The target is a TOBE domain-containing protein from Devosia nitrariae.

Target sequence: AMTMADKIVVLRDGVVEQVGSPLDLYDTPRTEFVAGFIGSPRMNFLAGERARTFDAARIGVRPEHIDIVADGPWSGTVTHVERLGSDTFVYLDLDQGGRLTVRLEGKTAIAQGEVVALGPTGPVHRFDGEGLAVSKGGGGMIAGSKLSTHRV

Starting minibinder sequence: MDKLVELILEVAEEFGKLVKKQTGSESGALILSIKDNKVRLRFFAENGKPFDFDAEELKKELEEKLKKQ

Computed backbone of the complex, before any changes:
């Protein structure tokens, strides 16, 4: 279990890549490697047009920062659902390639085989072609975000 | 906190060597915890396998450097 004195040292190929508290590495990973290593399930990474929408070579979005909503910008087919009581993990194959894991609080009626729309509801991490974070805290969250709430 | 991060960076090469020596891996996450004035080290390899390893020499070095603060 983590304590307030805990520090995490991420090593890649024998070199320290980042050092900080668990929250520091969770919130502001300096590289895609660090981002993918911290958090469970692993952060989702997307490339191509979905990343270019955020002006990045790749983007990362944590499973708990994605929601399944009718007007979301991404679409996919549910391949597996894990129901763990307080949380539900939804696994999807995205239209036009890619896979996502979504972590929802509580129970859901979403079932395997269902086609859904979805999108980010929290920070979107941006990475360049070398896997370096492009800007700290950028992307994904905008005041009055078109992805945050919809009445219909 | 800032002081602990600075100290870790001062001995970063030693951390890398220790991890490789005891686990055979060059990539992963090392969790460093301080409890009751003692330093505990755990390593999680890239594939998620946890190791609780004996780092007595490095632990003593870290504890001594912490005292000098």
């Amino acid at each position: 279990a983590m304590t307030m004195a805990d520090k995490i040292v991420v090593l890649r190929d024998g070199v320290v890549e980042q050092v900080g508290s668990p929250l520091d590495l969770y919130d502001t990973p300096r590289t895609e490697f660090v981002a993918g290593f911290i958090g469970s399930p692993r952060m989702n990474f997307l490339a191509g047009e979905r990343a270019r929408t955020f002006d990045a070579a790749r983007i990362g979005v944590r499973p708990e920062h994605i929601d399944i909503v009718a007007d979301g910008p991404w679409s996919g087919t549910v391949t597996h659902v894990e129901r763990l009581g307080s949380d539900t993990f939804v696994y999807l194959d995205l239209d036009q390639g890619g896979r996502l894991t979504v972590r929802l609080e509580g129970k859901t009626a979403i079932a395997q085989g269902e086609v859904v729309a979805l999108g980010p509801t929290g920070p979107v991490h941006r990475f360049d072609g070398e896997g370096l974070a492009v800007s700290k805290g950028g992307g994904g969250m905008i005041a009055g975000s078109k992805l945050s709430t919809h009445r219909v | 906190m800032d002081k602990l991060v600075e100290l870790i960076l001062e001995v970063a090469e030693e951390f890398g060597k220790l991890v490789k020596k005891q686990t055979g891996s060059e990539s992963g996450a090392l969790i460093l915890s301080i409890k009751d004035n003692k330093v505990r080290l755990r390593f999680f390899a890239e594939n998620g396998k946890p190791f609780d390893f004996d780092a007595e020499e490095l632990k003593k070095e870290l504890e001594e450097k912490l005292k000098k603060q």

All structures and mutation effects described here come from computation, not from experiment.

Binder Ser27, in a loop, hydrogen-bonds to the backbone of target Asp13. What does S27A do to the starting design?

Result: Predicted binding is weaker, and serine stays. Ala27 touches target Phe33 but has no hydroxyl to offer Asp13. The small nonpolar contact probably cannot make up for the lost hydrogen bond.

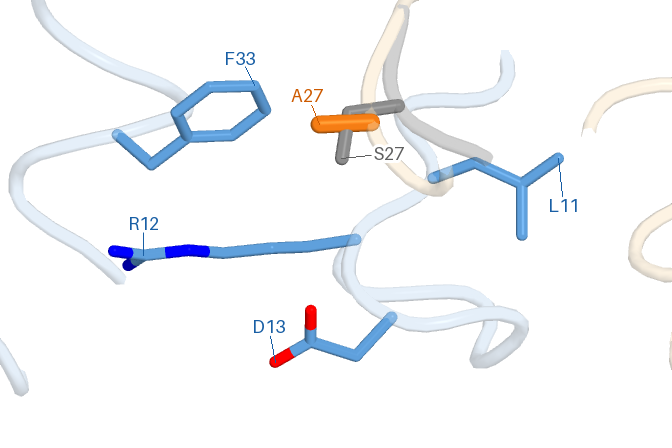
S27A, with the old side chain in gray, the new one in orange, and target Leu11, Arg12, Asp13 and Phe33 in blue. Only one of the repeated predictions is pictured each time, with dashes for its possible hydrogen bonds; the text follows the consensus of the predictions, so the two can differ.

Ala12, in the binder's first helix, rests against target Val16. How does A12F fare?

Result: Predicted affinity decreases, so alanine is kept. The model cannot place this binder on the target reliably, which leaves its contacts unknown. A phenyl ring may be too large for the space beside Val16.

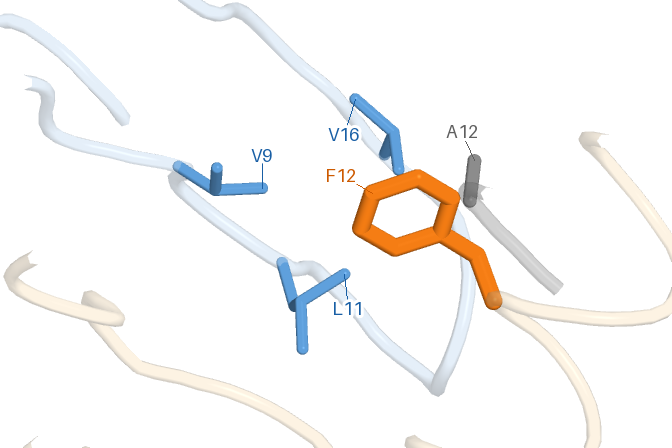
A12F beside target Val9, Leu11 and Val16.

Val5, in the same helix, lies against target Lys7 and Val19. What follows from V5D?

Result: Predicted binding is stronger, and this becomes the best design so far. Asp5 forms a salt bridge with Lys7 and still touches Val19, which binder Leu9 now reaches too. Pairing with the lysine's positive charge seems to outweigh any repulsion from nearby target Asp24.

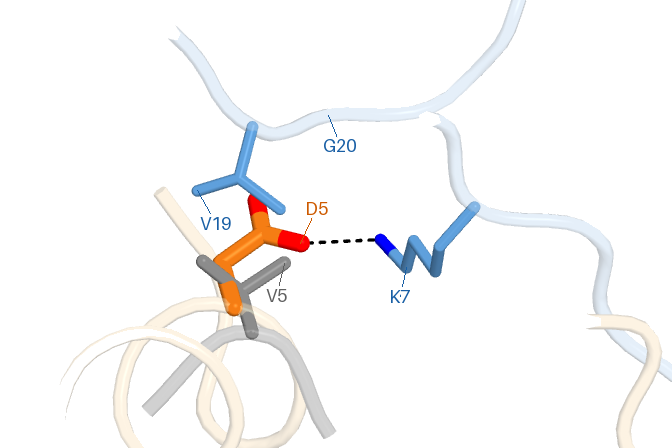
V5D with target Lys7, Val19 and Gly20.

Binder Ala45, in a loop, only grazes target Phe37. What happens when A45F is added to the best design so far?

Result: Predicted affinity is about the same, and the mutation is not kept. Phe45 is just as marginal a partner for Phe37, though binder Phe15 gains contact with target Leu11. Extra bulk here apparently adds little buried surface.

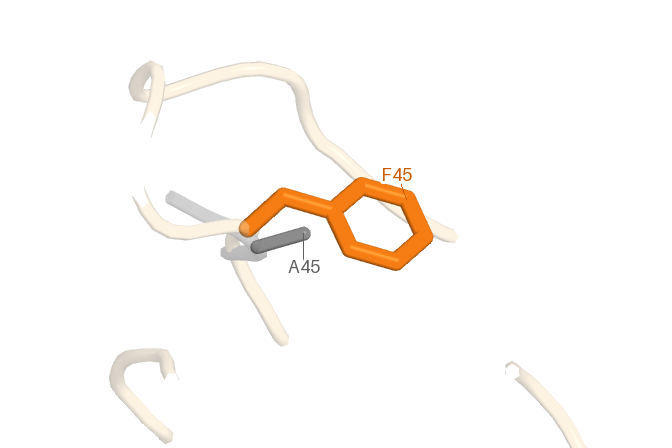
A45F, with no target residue near enough to be drawn.

Leu30, in the binder's first strand, pairs its backbone with target Val9, while Phe44, in the second, brushes target Phe37. What is the effect of L30Q + F44P?

Result: By the model, the design is far less likely to bind, and it is dropped. No dependable bound arrangement emerges. Proline lacks the amide hydrogen used in strand pairing, and glutamine puts a polar group in a nonpolar position, so either could unsettle the binder's sheet.

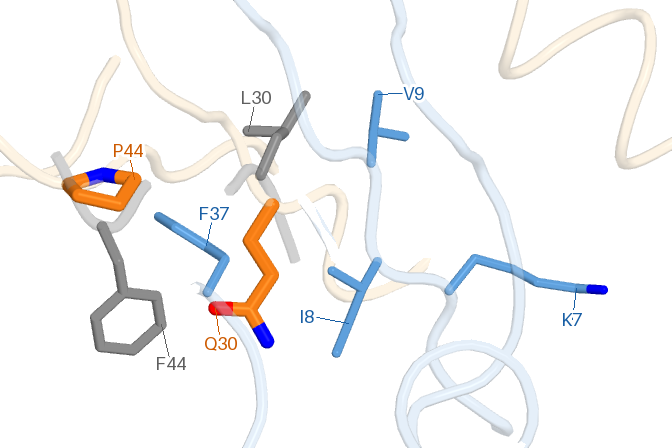
L30Q + F44P with target Lys7, Ile8, Val9 and Phe37.

Binder Leu9, in the first helix, touches target Val19. Binder Glu26, in a loop, makes backbone hydrogen bonds with target Asp13 and Gly14, its charge close to that of Asp13. How does L9Y + E26K compare?

Result: Predicted binding hardly changes, and neither mutation is carried forward. Tyr9 contacts target Val16, Val19 and His150 and hydrogen-bonds to the Val19 backbone. Lys26 keeps the loop's backbone bonds and removes the like-charge pairing. These contacts do not explain the lack of a gain.

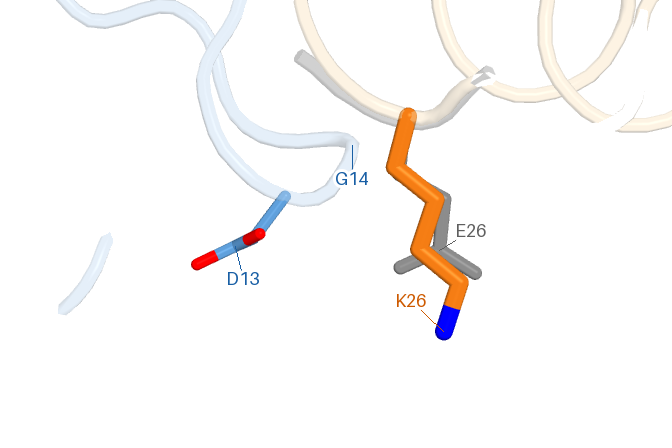
E26K near target Asp13 and Gly14, with the old binder laid onto the new pose.

Ala29, in the binder's first strand, touches target Phe37. What does A29M do?

Result: Predicted affinity increases, and A29M joins V5D in the best design so far. Met29 reaches target Ile8 as well as Phe37. Its long, flexible side chain probably covers a nonpolar patch that a methyl group leaves mostly open.

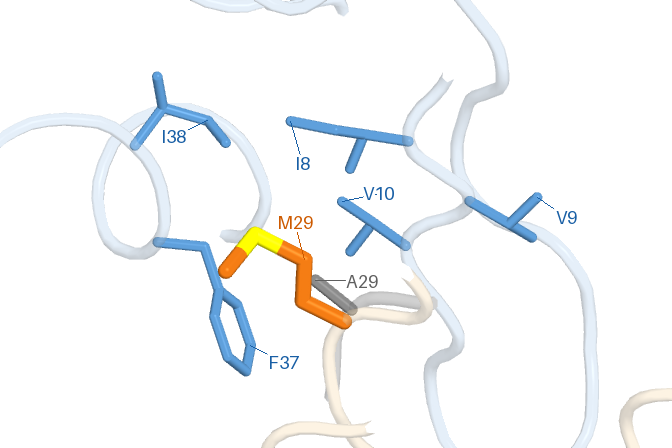
A29M with target Ile8, Val9, Val10, Phe37 and Ile38.

Farther along that strand, binder Ser33 hydrogen-bonds to target Asp6. What comes of S33T?

Result: The design is about as likely to bind, by the model, and serine stays. Thr33 keeps the bond to Asp6, and binder Asp5 adds close contact with target Lys7. A hydroxyl seems to serve equally well on either side chain.

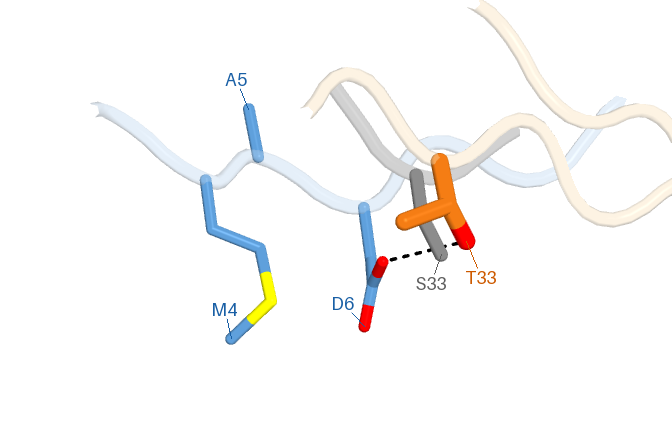
S33T beside target Met4, Ala5 and Asp6.

Binder Leu32, also in the first strand, pairs its backbone with target Lys7 and nestles against that residue. How does L32M fare?

Result: Predicted binding is weaker, so leucine remains. Met32 keeps the backbone bond but loses the packing against Lys7. Binder Ala12 also leaves target Val16, while binder Leu4 meets target Met2. Leucine's shape may fit better along the nonpolar stem of the lysine.

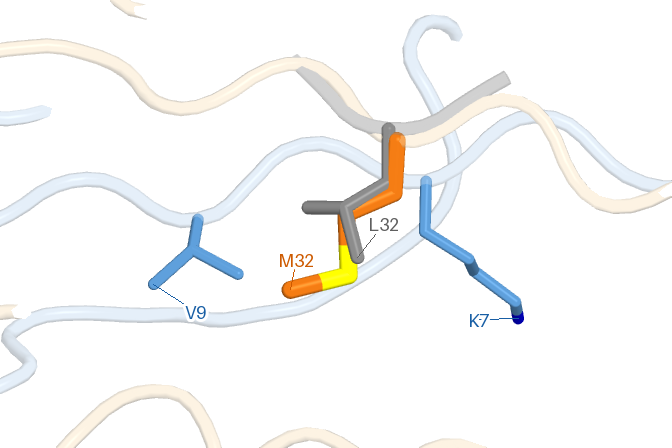
L32M with target Lys7 and Val9.

Binder Glu26 bonds through its backbone to target Asp13 and Gly14, and binder Gly28, in the first strand, does so to target Leu11. What happens with E26D + G28A?

Result: Predicted affinity decreases, and the pair is set aside. The backbone bonds and the like charge near Asp13 persist, while binder Leu4 and Phe15 gain contacts, so the cause is not evident. Strain from replacing glycine or from a shorter acid is possible, but neither mutation is tested alone.

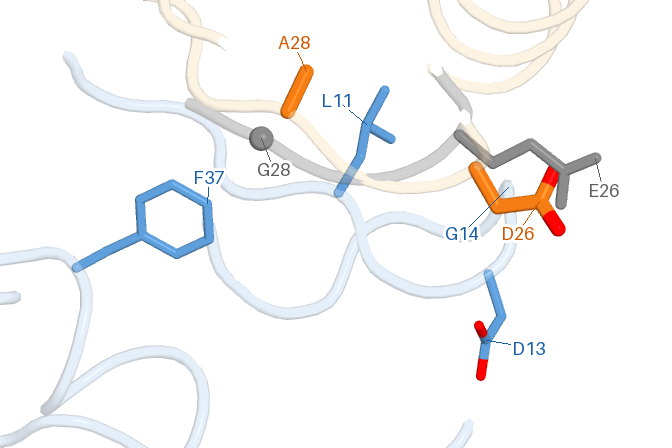
E26D + G28A with target Leu11, Asp13, Gly14 and Phe37.

Phe43, in the binder's second strand, has only glancing contact with target Leu11. What is the effect of F43Y?

Result: Predicted binding is essentially unchanged, and phenylalanine stays. Tyr43 likewise skims Leu11, and its added hydroxyl appears to find no partner on the target.

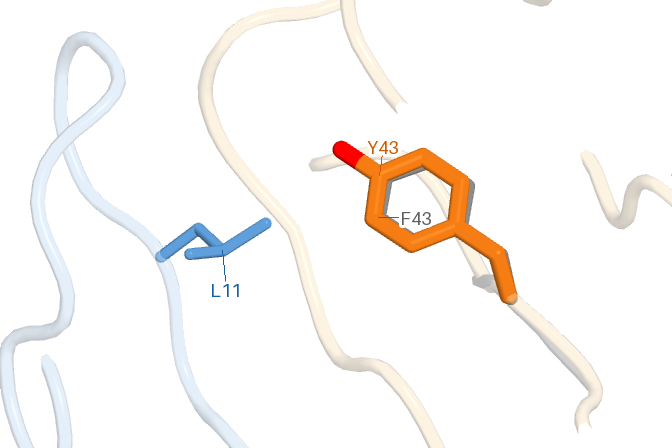
F43Y near target Leu11.

Binder Glu26 sits against the similarly charged target Asp13, and binder Leu32 lies along target Lys7. What does E26H + L32W do?

Result: Predicted affinity decreases sharply, and both mutations are discarded. His26 and Trp32 keep the local backbone bonds and packing, but backbone bonds from binder Ile34 to target Ala5 and from binder Asp36 to target Thr3 disappear. The bulky tryptophan may pry that end of the pairing apart, although histidine could share the blame.

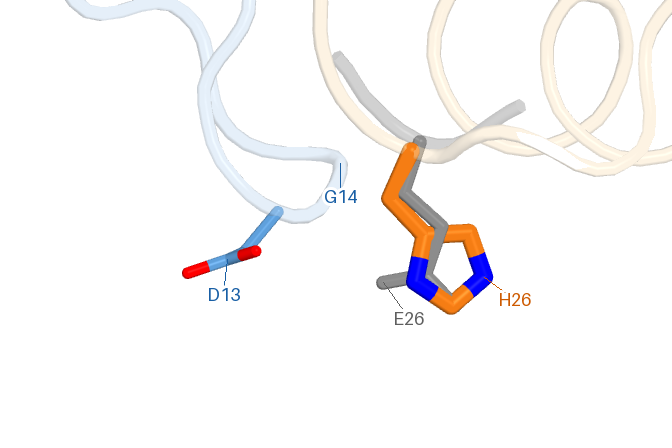
E26H beside target Asp13 and Gly14.

Binder Val19, in the first helix, touches target Leu11, and binder Leu30 pairs its backbone with target Val9. How does V19I + L30I compare?

Result: By the model, the design is more likely to bind, and it becomes the best design so far. Ile19 only grazes Leu11, and Ile30 keeps the backbone bond. Binder Phe15, Glu26 and Met29 gain contact with target Leu11, Gly14 and Val10, respectively. Binder Ala12 and Glu46 lose target Val16 and Phe33, and Glu26 loses its backbone bond to target Asp13. Isoleucine's preference for strands or a subtle repacking may help, but the credit belongs to the pair.

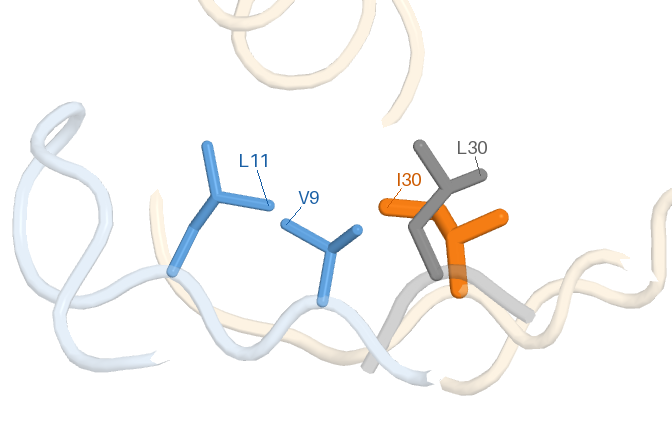
L30I with target Val9 and Leu11.

Binder Met29 now touches target Ile8, Val10 and Phe37, and binder Ile30 pairs with target Val9. What follows from M29A + I30L?

Result: Predicted binding is weaker, and the reversions are not kept. Ala29 reaches only Phe37, while Leu30 retains the backbone bond. Binder Phe15 loses target Leu11, although some earlier loop contacts return. Reduced nonpolar burial is a plausible cause, but this design cannot separate the mutations.

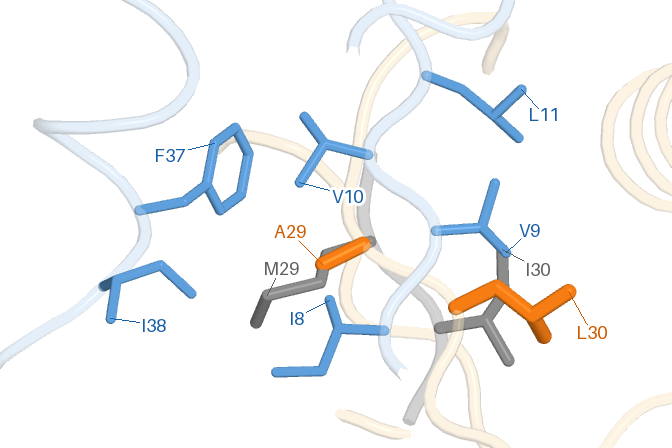
M29A + I30L with target Ile8, Val9, Val10, Leu11, Phe37 and Ile38.

What does M29A do alone, replacing the binder side chain that meets target Ile8, Val10 and Phe37 while binder Ile30 stays?

Result: Predicted affinity decreases, so methionine is retained. Ala29 again touches only Phe37, and binder Phe15 again loses target Leu11. Together with the earlier A29M design, this suggests that methionine's reach matters whether leucine or isoleucine follows it.

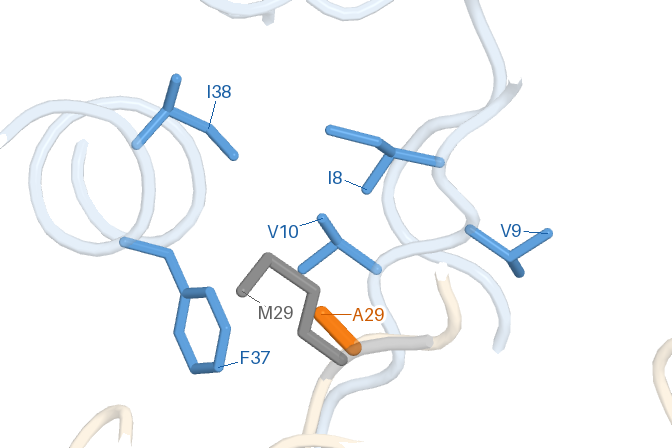
M29A with target Ile8, Val9, Val10, Phe37 and Ile38.

Binder Asp36, in the loop after the first strand, makes a backbone hydrogen bond with target Thr3. How does D36I fare?

Result: Predicted binding is much weaker, and aspartate stays. Ile36 keeps the bond to Thr3, and the shifts elsewhere, including binder Phe15 leaving target Leu11, do not explain so large a drop. Aspartate often suits tight turns, whereas branched isoleucine may resist the shape this loop needs.

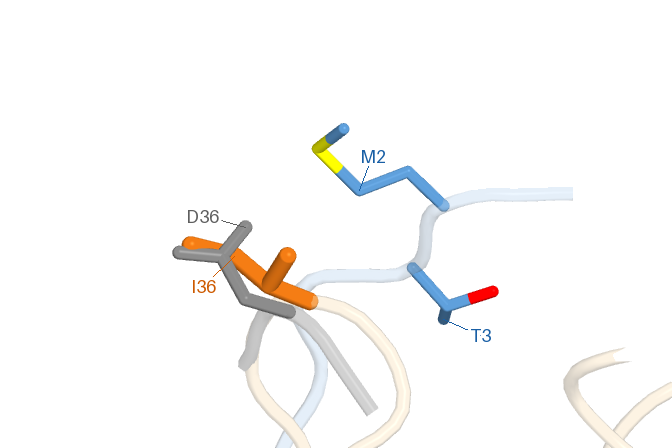
D36I beside target Met2 and Thr3.

Binder Leu9 lies against target Val16 and Val19, and binder Asn37, in a loop, hydrogen-bonds to the backbone of target Met2. What comes of L9A + N37G?

Result: The model makes this design less likely to bind, and it is dropped. Ala9 has no consistent contact with the target, Gly37 scarcely reaches Met2, and binder Asp36 loses its bond to target Thr3. Binder Phe15 and Met29 lose some packing too. Trimming either side chain could account for the decline.

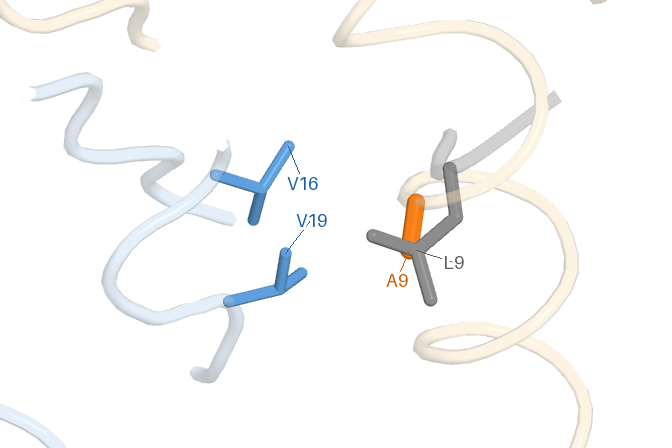
L9A with target Val16 and Val19.

Binder Asp5 forms a salt bridge with target Lys7 and touches target Val19, while binder Glu26 rests against target Asp13 and Gly14. What happens with D5E + E26I?

Result: Predicted affinity decreases, and neither mutation is kept. Glu5 preserves the salt bridge and reaches target Gly20, but lies near the like charge of target Asp24. Ile26 touches target Leu11. Despite added contacts elsewhere, binder Ser33 and Ile34 lose their hydrogen bonds to target Asp6 and Ala5. That loosening may outweigh the gains, whichever mutation causes it.

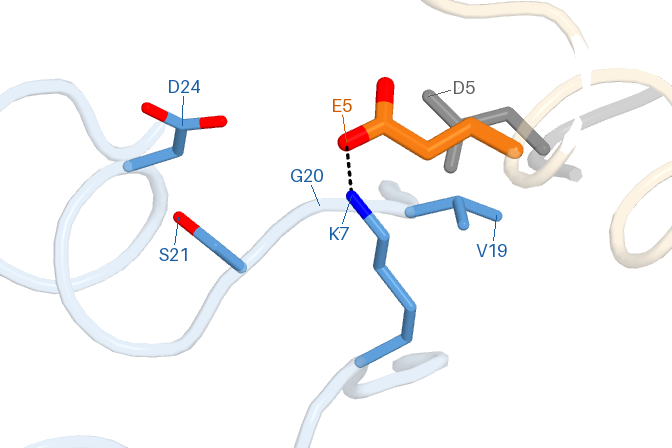
D5E with target Lys7, Val19, Gly20, Ser21 and Asp24.

Binder Leu9 spans target Val16 and Val19. What is the effect of L9I?

Result: Predicted binding stays about level, and leucine is kept. Ile9 touches Val19 but not Val16, and binder Phe15 loses target Leu11. The position seems to tolerate a differently shaped nonpolar side chain of the same size.

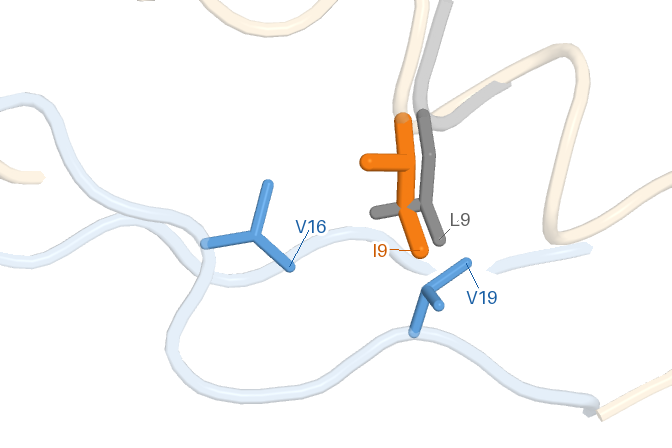
L9I beside target Val16 and Val19.

The best design overall carries V5D + V19I + A29M + L30I. Its predicted binding is far stronger than that of the starting design, and its interface is modelled with confidence.

Final sequence: MDKLDELILEVAEEFGKLIKKQTGSESGMIILSIKDNKVRLRFFAENGKPFDFDAEELKKELEEKLKKQ

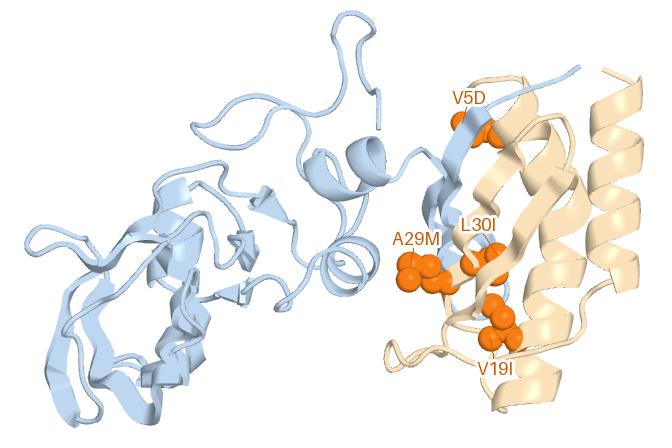
The final complex, with the target in pale blue, the binder in pale orange and the side chains that differ from the start as orange spheres.

The predictions favor a binder that lays a strand alongside the target's own, with the backbones of binder Gly28, Ile30, Leu32, Ile34 and Asp36 bonded to target Leu11, Val9, Lys7, Ala5 and Thr3. Along this stretch they favor a long nonpolar side chain at binder position 29, covering target Ile8, Val10 and Phe37, and leucine at 32. Isoleucines at 19 and 30 help as a pair. Polar binder side chains add hydrogen bonds: serine at 27 to target Asp13, serine or threonine at 33 to target Asp6, and asparagine at 37 to target Met2. On the binder's helix, the model favors aspartate at 5, facing target Lys7, and accepts sizeable hydrophobic residues at 9, over target Val19.

The predictions disfavor alanine at binder positions 27 and 29, phenylalanine at 12, methionine at 32 and especially isoleucine at 36. L30Q + F44P and E26H + L32W are also very costly as pairs. Enlarging the peripheral residues at 43 and 45 brings no predicted gain, and every design that loses backbone bonds at binder Ile34 or Asp36 has weaker predicted binding.